# Shaping a minibinder for a phosphate acyltransferase

The target is a phosphate acyltransferase from Verrucomicrobiota.

Target sequence: MGARAGRCTIAVDTMGGDLGPTEFIRGLLYATEELKLDCNFTLVGKGRLLERLLKVRKLHVDPSTIQIHHAAEVIGMHEKPVQALKKKKDSSMLQAIGLVKDGKADAMVSCGNTGALMAGGTLRLRPLEGVDRPALGIIIPSRKKPCVLIDVGANPESDATNLLHNAVLGSNYAKAALGIEKPRVALLTIGTEEGKGNSLINKTHTMMQKLDDIIDYAGPIEGFQIFDGNVDVIVCDGFVGNVVLKSSEALFGFVGSTIKEELVRNPKRMIGAALSKSAFRDMKIRLSPDQHAGAPLLGIKGNILKTHGSSNYIAIANALRIASQVVKHDMIDTIHAEINQANRLVQTPKTEEASTQESN

Starting binder: MNIFEFKLKVLDEVEKNFPLSDEQKKFASNLRELLKRLANGDFDFDFDDFDLDFDFGELSDEFKSKGFEYFFKMLDQ

Structure prediction before any mutation:
């Protein structure tokens, strides 16, 4: 039983996103009123601004569930991560990480600079024992069901051990966020002809086959199968995951924008679009990425979740929901135990093979 | 066909079937260059050099979903 009783506290870095702190306040309102999220919130940012934004909004929650934590600085979306972390020690991002480190918050959410969050989170909270490199997991839509894609940019040069750990990390995230009891885990291949890629995949495949007690490993899948909906967790190198994610988002958005502009250009087509509203609603429910927003940095000693820099209030609210689910599931302790088990299983000496060789 | 080659095919079909503004043509060109490098296994580039910041914040959920549906329909072919 890993579920946590009681009310969790979520620290919110309100200052880092493209749409500003107003959108976070809209997200908070949606989380409390529409999603009925039962959490305490510590809003981290410029205190006077946050007080004004809260006064403008009519919140129907107990005022004691919302606290403001002043931070004088903001790490910009395009700043160099390590330099910004050194120069801006009173940033809203670092202050939110500090609340998690000090046990004053159970998780944090930010839509700020990804590199700064990963570096700051790793330096302040530290990797779990036995984990070399943390990983970013994200929930993506697919044809049948959402699935976890990991890593999506935390470690751009993964080795086989990193990929093995990503499988354990991603499986636990799928359990906590998607409620899947035994997630099916696949290893992504991109279908290129490079021999180096085959060597890494083959080595990782062999190691993952030893984890039957930890994960439900389904073997390798090819890149276009990402969206088929037949697996729950897709494991890849962080560079590959990042480019798969970003290029997919760019393409889907471009296609959608092109369709929208064509319908606007032709009034007759605008009338046809209005008549098709029911079909659009059905697709919206199945395919909306905002429903599963929030990307945890997995493999560290605290719950840190990143949402996209352009996240709207719905995505922000759902990131807050996922943060609470991750806290309630006690995911970090389970990951720590399973990582230690995985490391032992792949580091088990070939005593059985050595015994067989001696008897030959 | 790898996933990046398939995405290039989807991009080709969109350019064939829809008139594009100058801004959309520029975005499509940037995305095509990225996809061509990825399809060939060429990862020696700086991601920040590609302007793929398409404004999803103005695109309604209905049209985001149509982008997914278009992709899945081509995947079924």
């Amino acid at each position: 039983m890993g579920a946590r009783a009681g009310r969790c506290t979520i620290a919110v870095d309100t200052m880092g996103g493209d749409l500003g702190p107003t959108e976070f306040i809209r997200g908070l309102l949606y989380a409390t009123e529409e999603l009925k999220l039962d959490c305490n919130f510590t809003l981290v940012g410029k205190g006077r601004l946050l007080e004004r934004l809260l006064k403008v909004r009519k919140l129907h929650v107990d005022p004691s569930t919302i606290q403001i934590h002043h931070a004088a600085e903001v790490i910009g979306m395009h700043e160099k991560p390590v330099q910004a972390l050194k120069k801006k020690k009173d940033s809203s991002m670092l202050q939110a990480i500090g609340l998690v480190k000090d046990g004053k918050a159970d998780a944090m959410v930010s839509c700020g600079n990804t590199g700064a969050l990963m570096a700051g989170g790793t330096l302040r909270l530290r990797p779990l024992e036995g984990v070399d490199r943390p990983a970013l997991g994200i929930i993506i839509p697919s044809r049948k069901k959402p699935c976890v894609l990991i890593d999506v940019g935390a470690n751009p040069e993964s080795d086989a051990t990193n990929l093995l750990h990503n499988a354990v990390l991603g499986s636990n995230y799928a359990k906590a966020a998607l409620g899947i009891e035994k997630p099916r885990v696949a290893l992504l291949t991109i279908g290129t002809e490079e021999g180096k890629g085959n060597s890494l995949i083959n080595k990782t495949h062999t190691m993952m086959q030893k984890l039957d007690d930890i994960i439900d490993y389904a073997g390798p899948i090819e890149g276009f199968q990402i969206f088929d909906g037949n697996v729950d967790v897709i494991v890849c190198d962080g560079f590959v995951g990042n480019v798969v994610l970003k290029s997919s988002e760019a393409l889907f958005g471009f296609v959608g924008s092109t369709i929208k502009e064509e319908l606007v250009r032709n009034p007759k087509r605008m009338i046809g679009a209005a008549l098709s509203k029911s079909a659009f609603r059905d697709m919206k429910i199945r395919l909306s990425p905002d429903q599963h927003a929030g990307a945890p940095l997995l493999g560290i000693k605290g719950n840190i979740l990143k949402t996209h820099g352009s996240s709207n209030y719905i995505a922000i609210a759902n990131a807050l929901r996922i943060a609470s689910q991750v806290v309630k599931h006690d995911m970090i302790d389970t990951i720590h135990a399973e990582i230690n088990q995985a490391n032992r299983l792949v580091q088990t000496p070939k005593t059985e093979e050595a015994s067989t060789q001696e008897s030959n | 066909m790898n996933i990046f080659e398939f995405k290039l095919k989807v991009l080709d079909e969109v350019e064939k079937n829809f008139p594009l503004s100058d801004e959309q043509k520029k975005f499509a060109s940037n995305l095509r260059e990225l996809l061509k490098r990825l399809a060939n296994g060429d990862f020696d580039f700086d991601f920040d050099d590609f302007d793929l910041d398409f404004d999803f914040g103005e695109l309604s959920d209905e049209f985001k979903s149509k982008g997914f549906e278009y992709f899945f329909k081509m995947l079924d072919q």

Every structure and outcome here comes from computer prediction, not from experiment.

## The binder's first two helices and long loop

Q: Binder loop residue Phe47 rests against target Val243 and Lys246. What does p.Phe47Leu do?

A: The swap is predicted to be harmless, though it is not kept. Leucine reaches the same partners, so the ring seems dispensable.

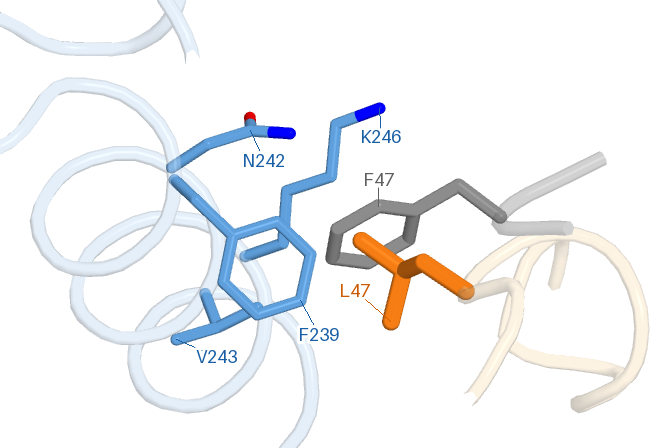
p.Phe47Leu near target Val243 and Lys246, with the old side chain gray, the new one orange and target residues blue. Each close-up shows one of several predicted models, with close polar atoms joined by dashes; the text follows the consensus of the predictions, so the two can differ.

Q: In binder helix 2, Gln24 touches target Phe254 and hydrogen-bonds to Glu261. How does p.Gln24Glu fare?

A: Predicted binding is far weaker. The candidate cannot be placed reliably, but a plausible cause is that a hydrogen-bond donor becomes an acid that repels Glu261.

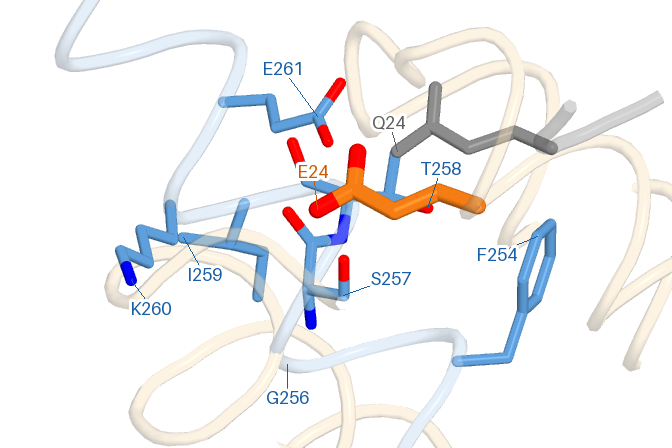
p.Gln24Glu overlaid on the parent's pose, near target Phe254 and Glu261.

Q: Asn17, in binder helix 1, has no consistent target contact. What about p.Asn17Glu?

A: It is expected to help, and this candidate becomes the parent sequence, the base for further swaps. Glu17 makes a backbone hydrogen bond to target Arg269, whose positive charge may also favor a nearby acid.

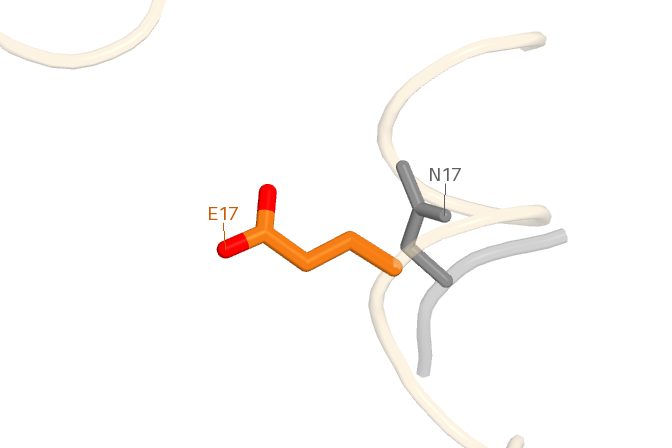
p.Asn17Glu, with no target residue near enough to draw.

Q: Binder Val10 touches target Leu251, while binder Phe43 meets target Ile190 and Phe239. What happens with p.Val10Met plus p.Phe43Met?

A: The pair is predicted to be harmful. Met10 adds target Phe252 and Val255, Met43 loses Ile190, and binder Phe71 leaves Leu251. Crowding at position 10 or the missing ring at 43 could be responsible.

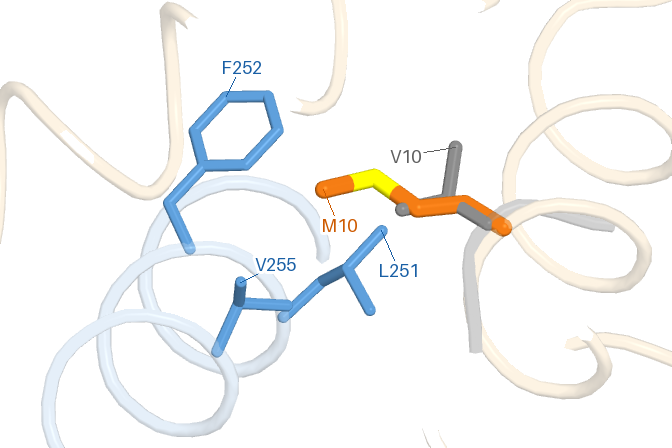
p.Val10Met beside target Leu251, Phe252 and Val255.

## Helix 3 and the surface around target Arg143

Q: Binder Lys66 lies against target Ile259 and Phe280, and binder Glu69 against Phe280 and Met283. How do p.Lys66Tyr and p.Glu69Ile do together?

A: They are expected to hurt. Both positions keep their partners, but binder Phe63 loses Ile259, perhaps displaced by the bulkier tyrosine.

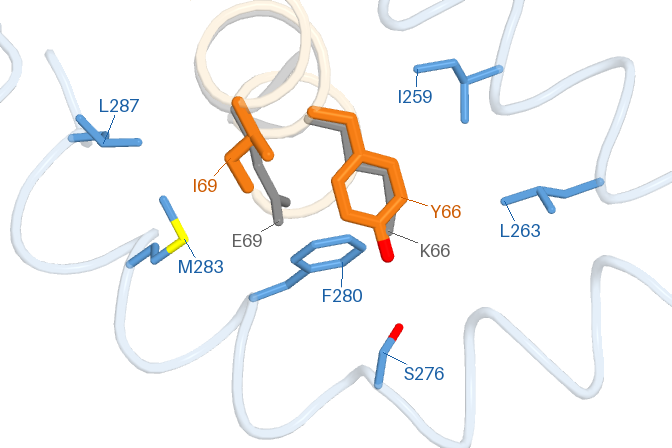
p.Lys66Tyr and p.Glu69Ile near target Ile259, Phe280 and Met283.

Q: Binder Phe43 sits on target Ile190 and Phe239; binder Phe72 contacts target Ser142, Arg143, Phe227, Met283 and Leu287. What comes of p.Phe43Tyr with p.Phe72Leu?

A: Predicted binding is stronger, and both swaps enter the parent sequence. Tyr43 keeps Phe239 and trades Ile190 for a hydrogen bond to target Thr192, while Leu72 touches only Arg143. The new hydroxyl or an easier fit for leucine may explain the gain, which comes despite binder Glu17 losing its hydrogen bond.

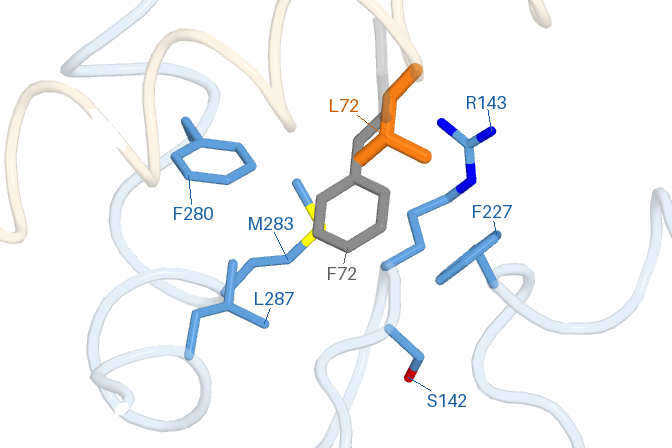
p.Phe72Leu near target Arg143, Phe227 and Met283.

Q: Binder Leu72 now leans on target Arg143. What does p.Leu72Glu change?

A: Predicted binding is weaker. Glu72 forms a salt bridge with Arg143, but binder Met1, Phe6 and Leu75 all lose target Phe224. The charge pair probably cannot repay that lost hydrophobic packing.

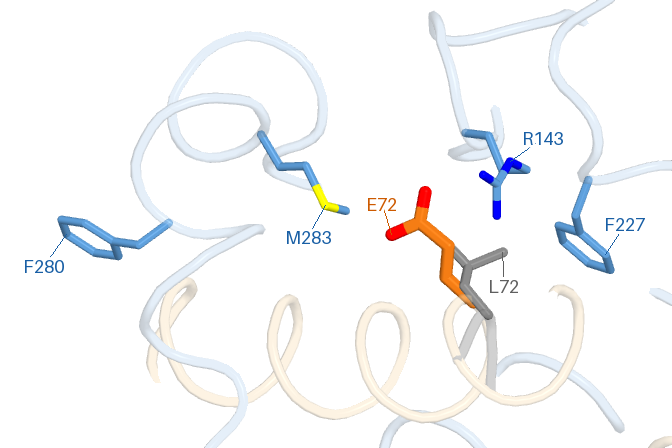
p.Leu72Glu beside target Arg143 and Phe227.

Q: Binder Leu72 and Leu75 touch target Arg143 and Phe224, respectively. What if p.Leu72Glu comes with p.Leu75Val?

A: This candidate is expected to hurt binding greatly. The salt bridge forms and Val75 still reaches Phe224, but binder Met1 loses Phe224 and binder Tyr43 loses its hydrogen bond. Since the drop exceeds that of Glu72 alone, valine, shorter and less suited to helices, probably adds to the cost.

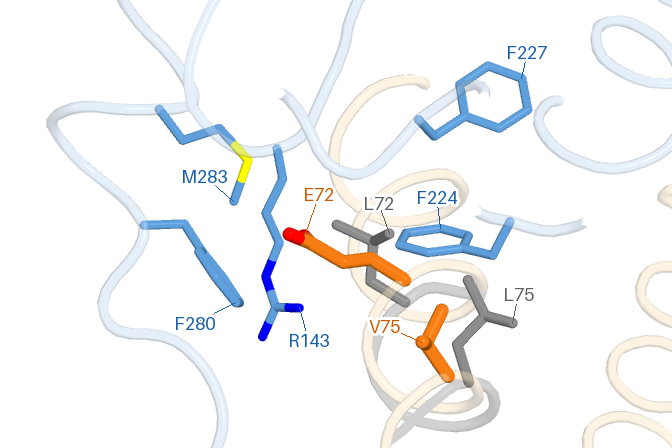
p.Leu72Glu and p.Leu75Val near target Arg143 and Phe224.

## Along the long loop

Q: Binder Tyr43 contacts target Thr192 and Phe239, and binder Glu69 touches target Phe280. What do p.Tyr43Phe and p.Glu69Ala do?

A: Predicted binding is about the same, so the parent sequence stands. Phe43 exchanges the hydrogen bond for target Ile190, and Ala69 adds target Met283. This hints that Leu72 drove the earlier gain, though the alanine prevents a clean comparison.

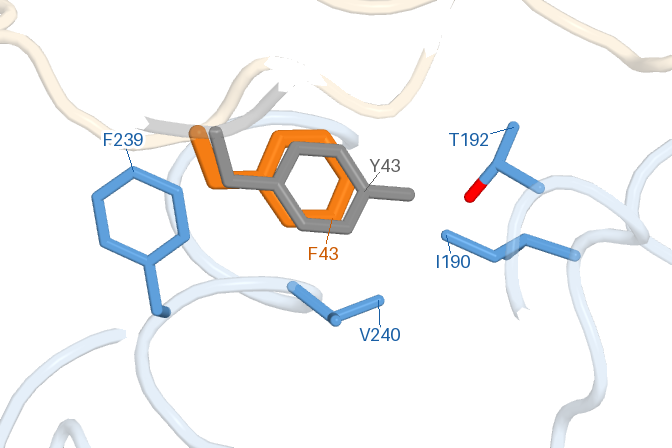
p.Tyr43Phe near target Ile190, Thr192 and Phe239.

Q: Binder Asp51 makes no lasting contact with the target. Does p.Asp51Gly matter?

A: It is predicted to be harmless and is not carried forward. Glycine finds no regular partner either, suggesting that this position contributes little to the interface.

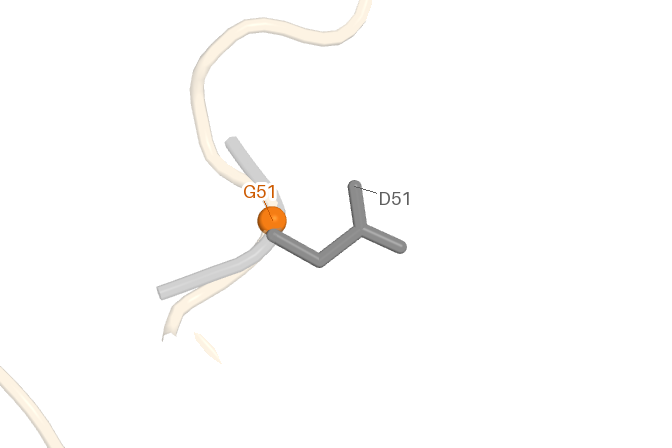
p.Asp51Gly, with no target residue within drawing range.

Q: Binder Leu59 covers target Gly253, Gly256, Ser257 and Lys260, while binder Leu72 meets target Arg143. How about p.Leu59Val with p.Leu72Glu?

A: The combination is predicted to be harmful. Val59 retains only Ser257, and Glu72 touches Arg143 but pairs its charge with target Arg286. Packing around target Phe224 is lost again, so Glu72 alone could account for the result.

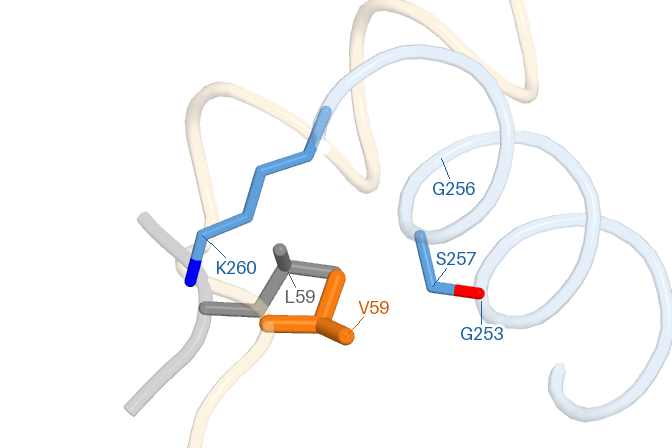
p.Leu59Val over target Gly253, Gly256, Ser257 and Lys260.

## The middle of helix 3

Q: Binder Lys66 touches target Ile259, and binder Leu72 touches target Arg143. What follows from p.Lys66Leu plus p.Leu72Glu?

A: Together they are expected to hurt. Leu66 shifts to target Phe280, and Glu72 again bridges to target Arg286. The glutamate is the likelier cause, given its effect alone.

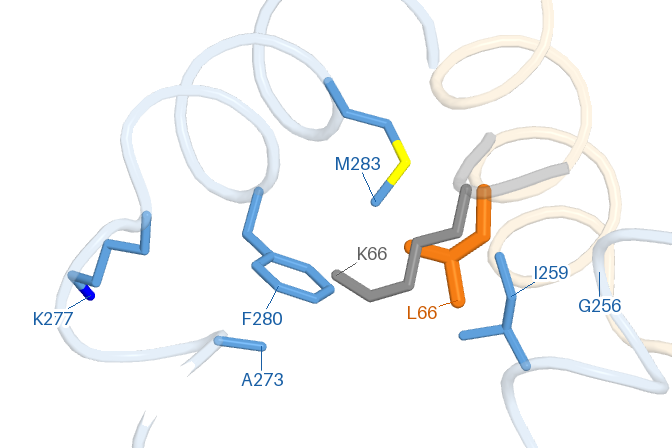
p.Lys66Leu near target Ile259 and Phe280.

Q: Binder Phe68 sits among target Pro141, Ser142, Phe227, Phe252 and Leu287. How does p.Phe68Trp compare?

A: Predicted binding is much weaker. Trp68 loses Ser142 and Leu287, and binder Met1, Phe6 and Leu75 come off target Phe224. The larger ring probably fits this pocket poorly and shifts the surrounding packing.

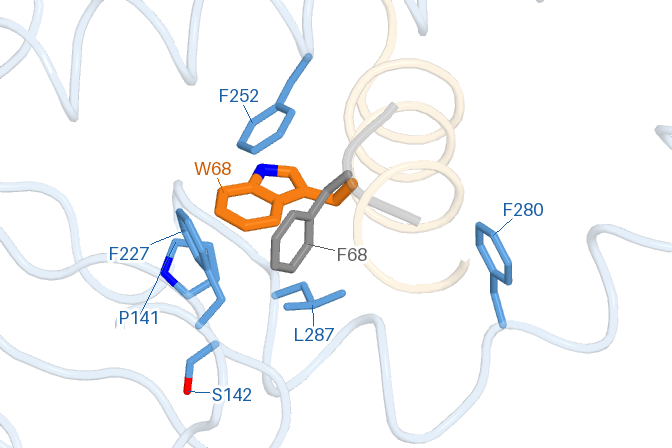
p.Phe68Trp among target Pro141, Phe227 and Phe252.

Q: Binder Ser65 only grazes target Lys284 and Leu287, while binder Lys66 rests on target Ile259. What do p.Ser65Gly and p.Lys66Leu bring?

A: The pair is predicted to be harmless but is not adopted. Gly65 brushes target Met283, and Leu66 spans target Ile259, Phe280 and Met283. Contacts lost by binder Leu59 and Phe63 may offset that added packing.

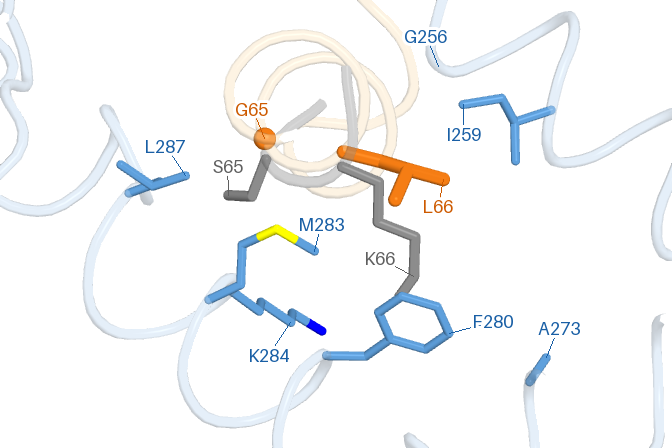
p.Ser65Gly and p.Lys66Leu near target Ile259, Phe280 and Met283.

## The whole interface

The best candidate carries p.Asn17Glu, p.Phe43Tyr and p.Phe72Leu, and its predicted binding is far stronger than the starting binder's.

Final binder: MNIFEFKLKVLDEVEKEFPLSDEQKKFASNLRELLKRLANGDYDFDFDDFDLDFDFGELSDEFKSKGFEYFLKMLDQ

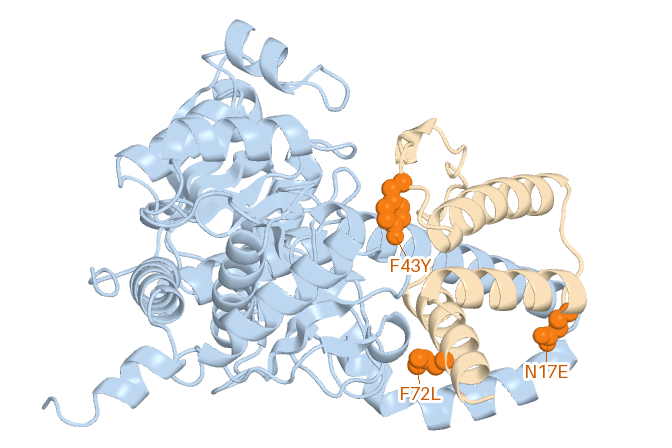
The final complex, with the target pale blue, the binder pale orange and the changed side chains as orange spheres.

The predictions favor a broad hydrophobic face. Binder Val10, Leu11, Val14, Phe18, Phe27, Leu31, Phe56, Leu59, Phe63 and Phe71 wrap the target helix from Ala250 to Leu263, while binder Met1, Ile3, Phe6 and Leu75 gather around target Phe224. Polar links join binder Lys7 to target Ser247 and Ser248, and binder Asp76 to target Arg143. Most of these positions are never varied, so their roles rest on the modelled structure.

Among the binder side chains tried, the predictions favor glutamate at 17, glutamine at 24, phenylalanine at 68, leucine at 72 and probably 75, and either tyrosine or phenylalanine at 43. Positions 47 and 51 look tolerant. They argue against an acid facing target Glu261, tryptophan at 68, and glutamate at 72, where a salt bridge comes with looser packing around target Phe224.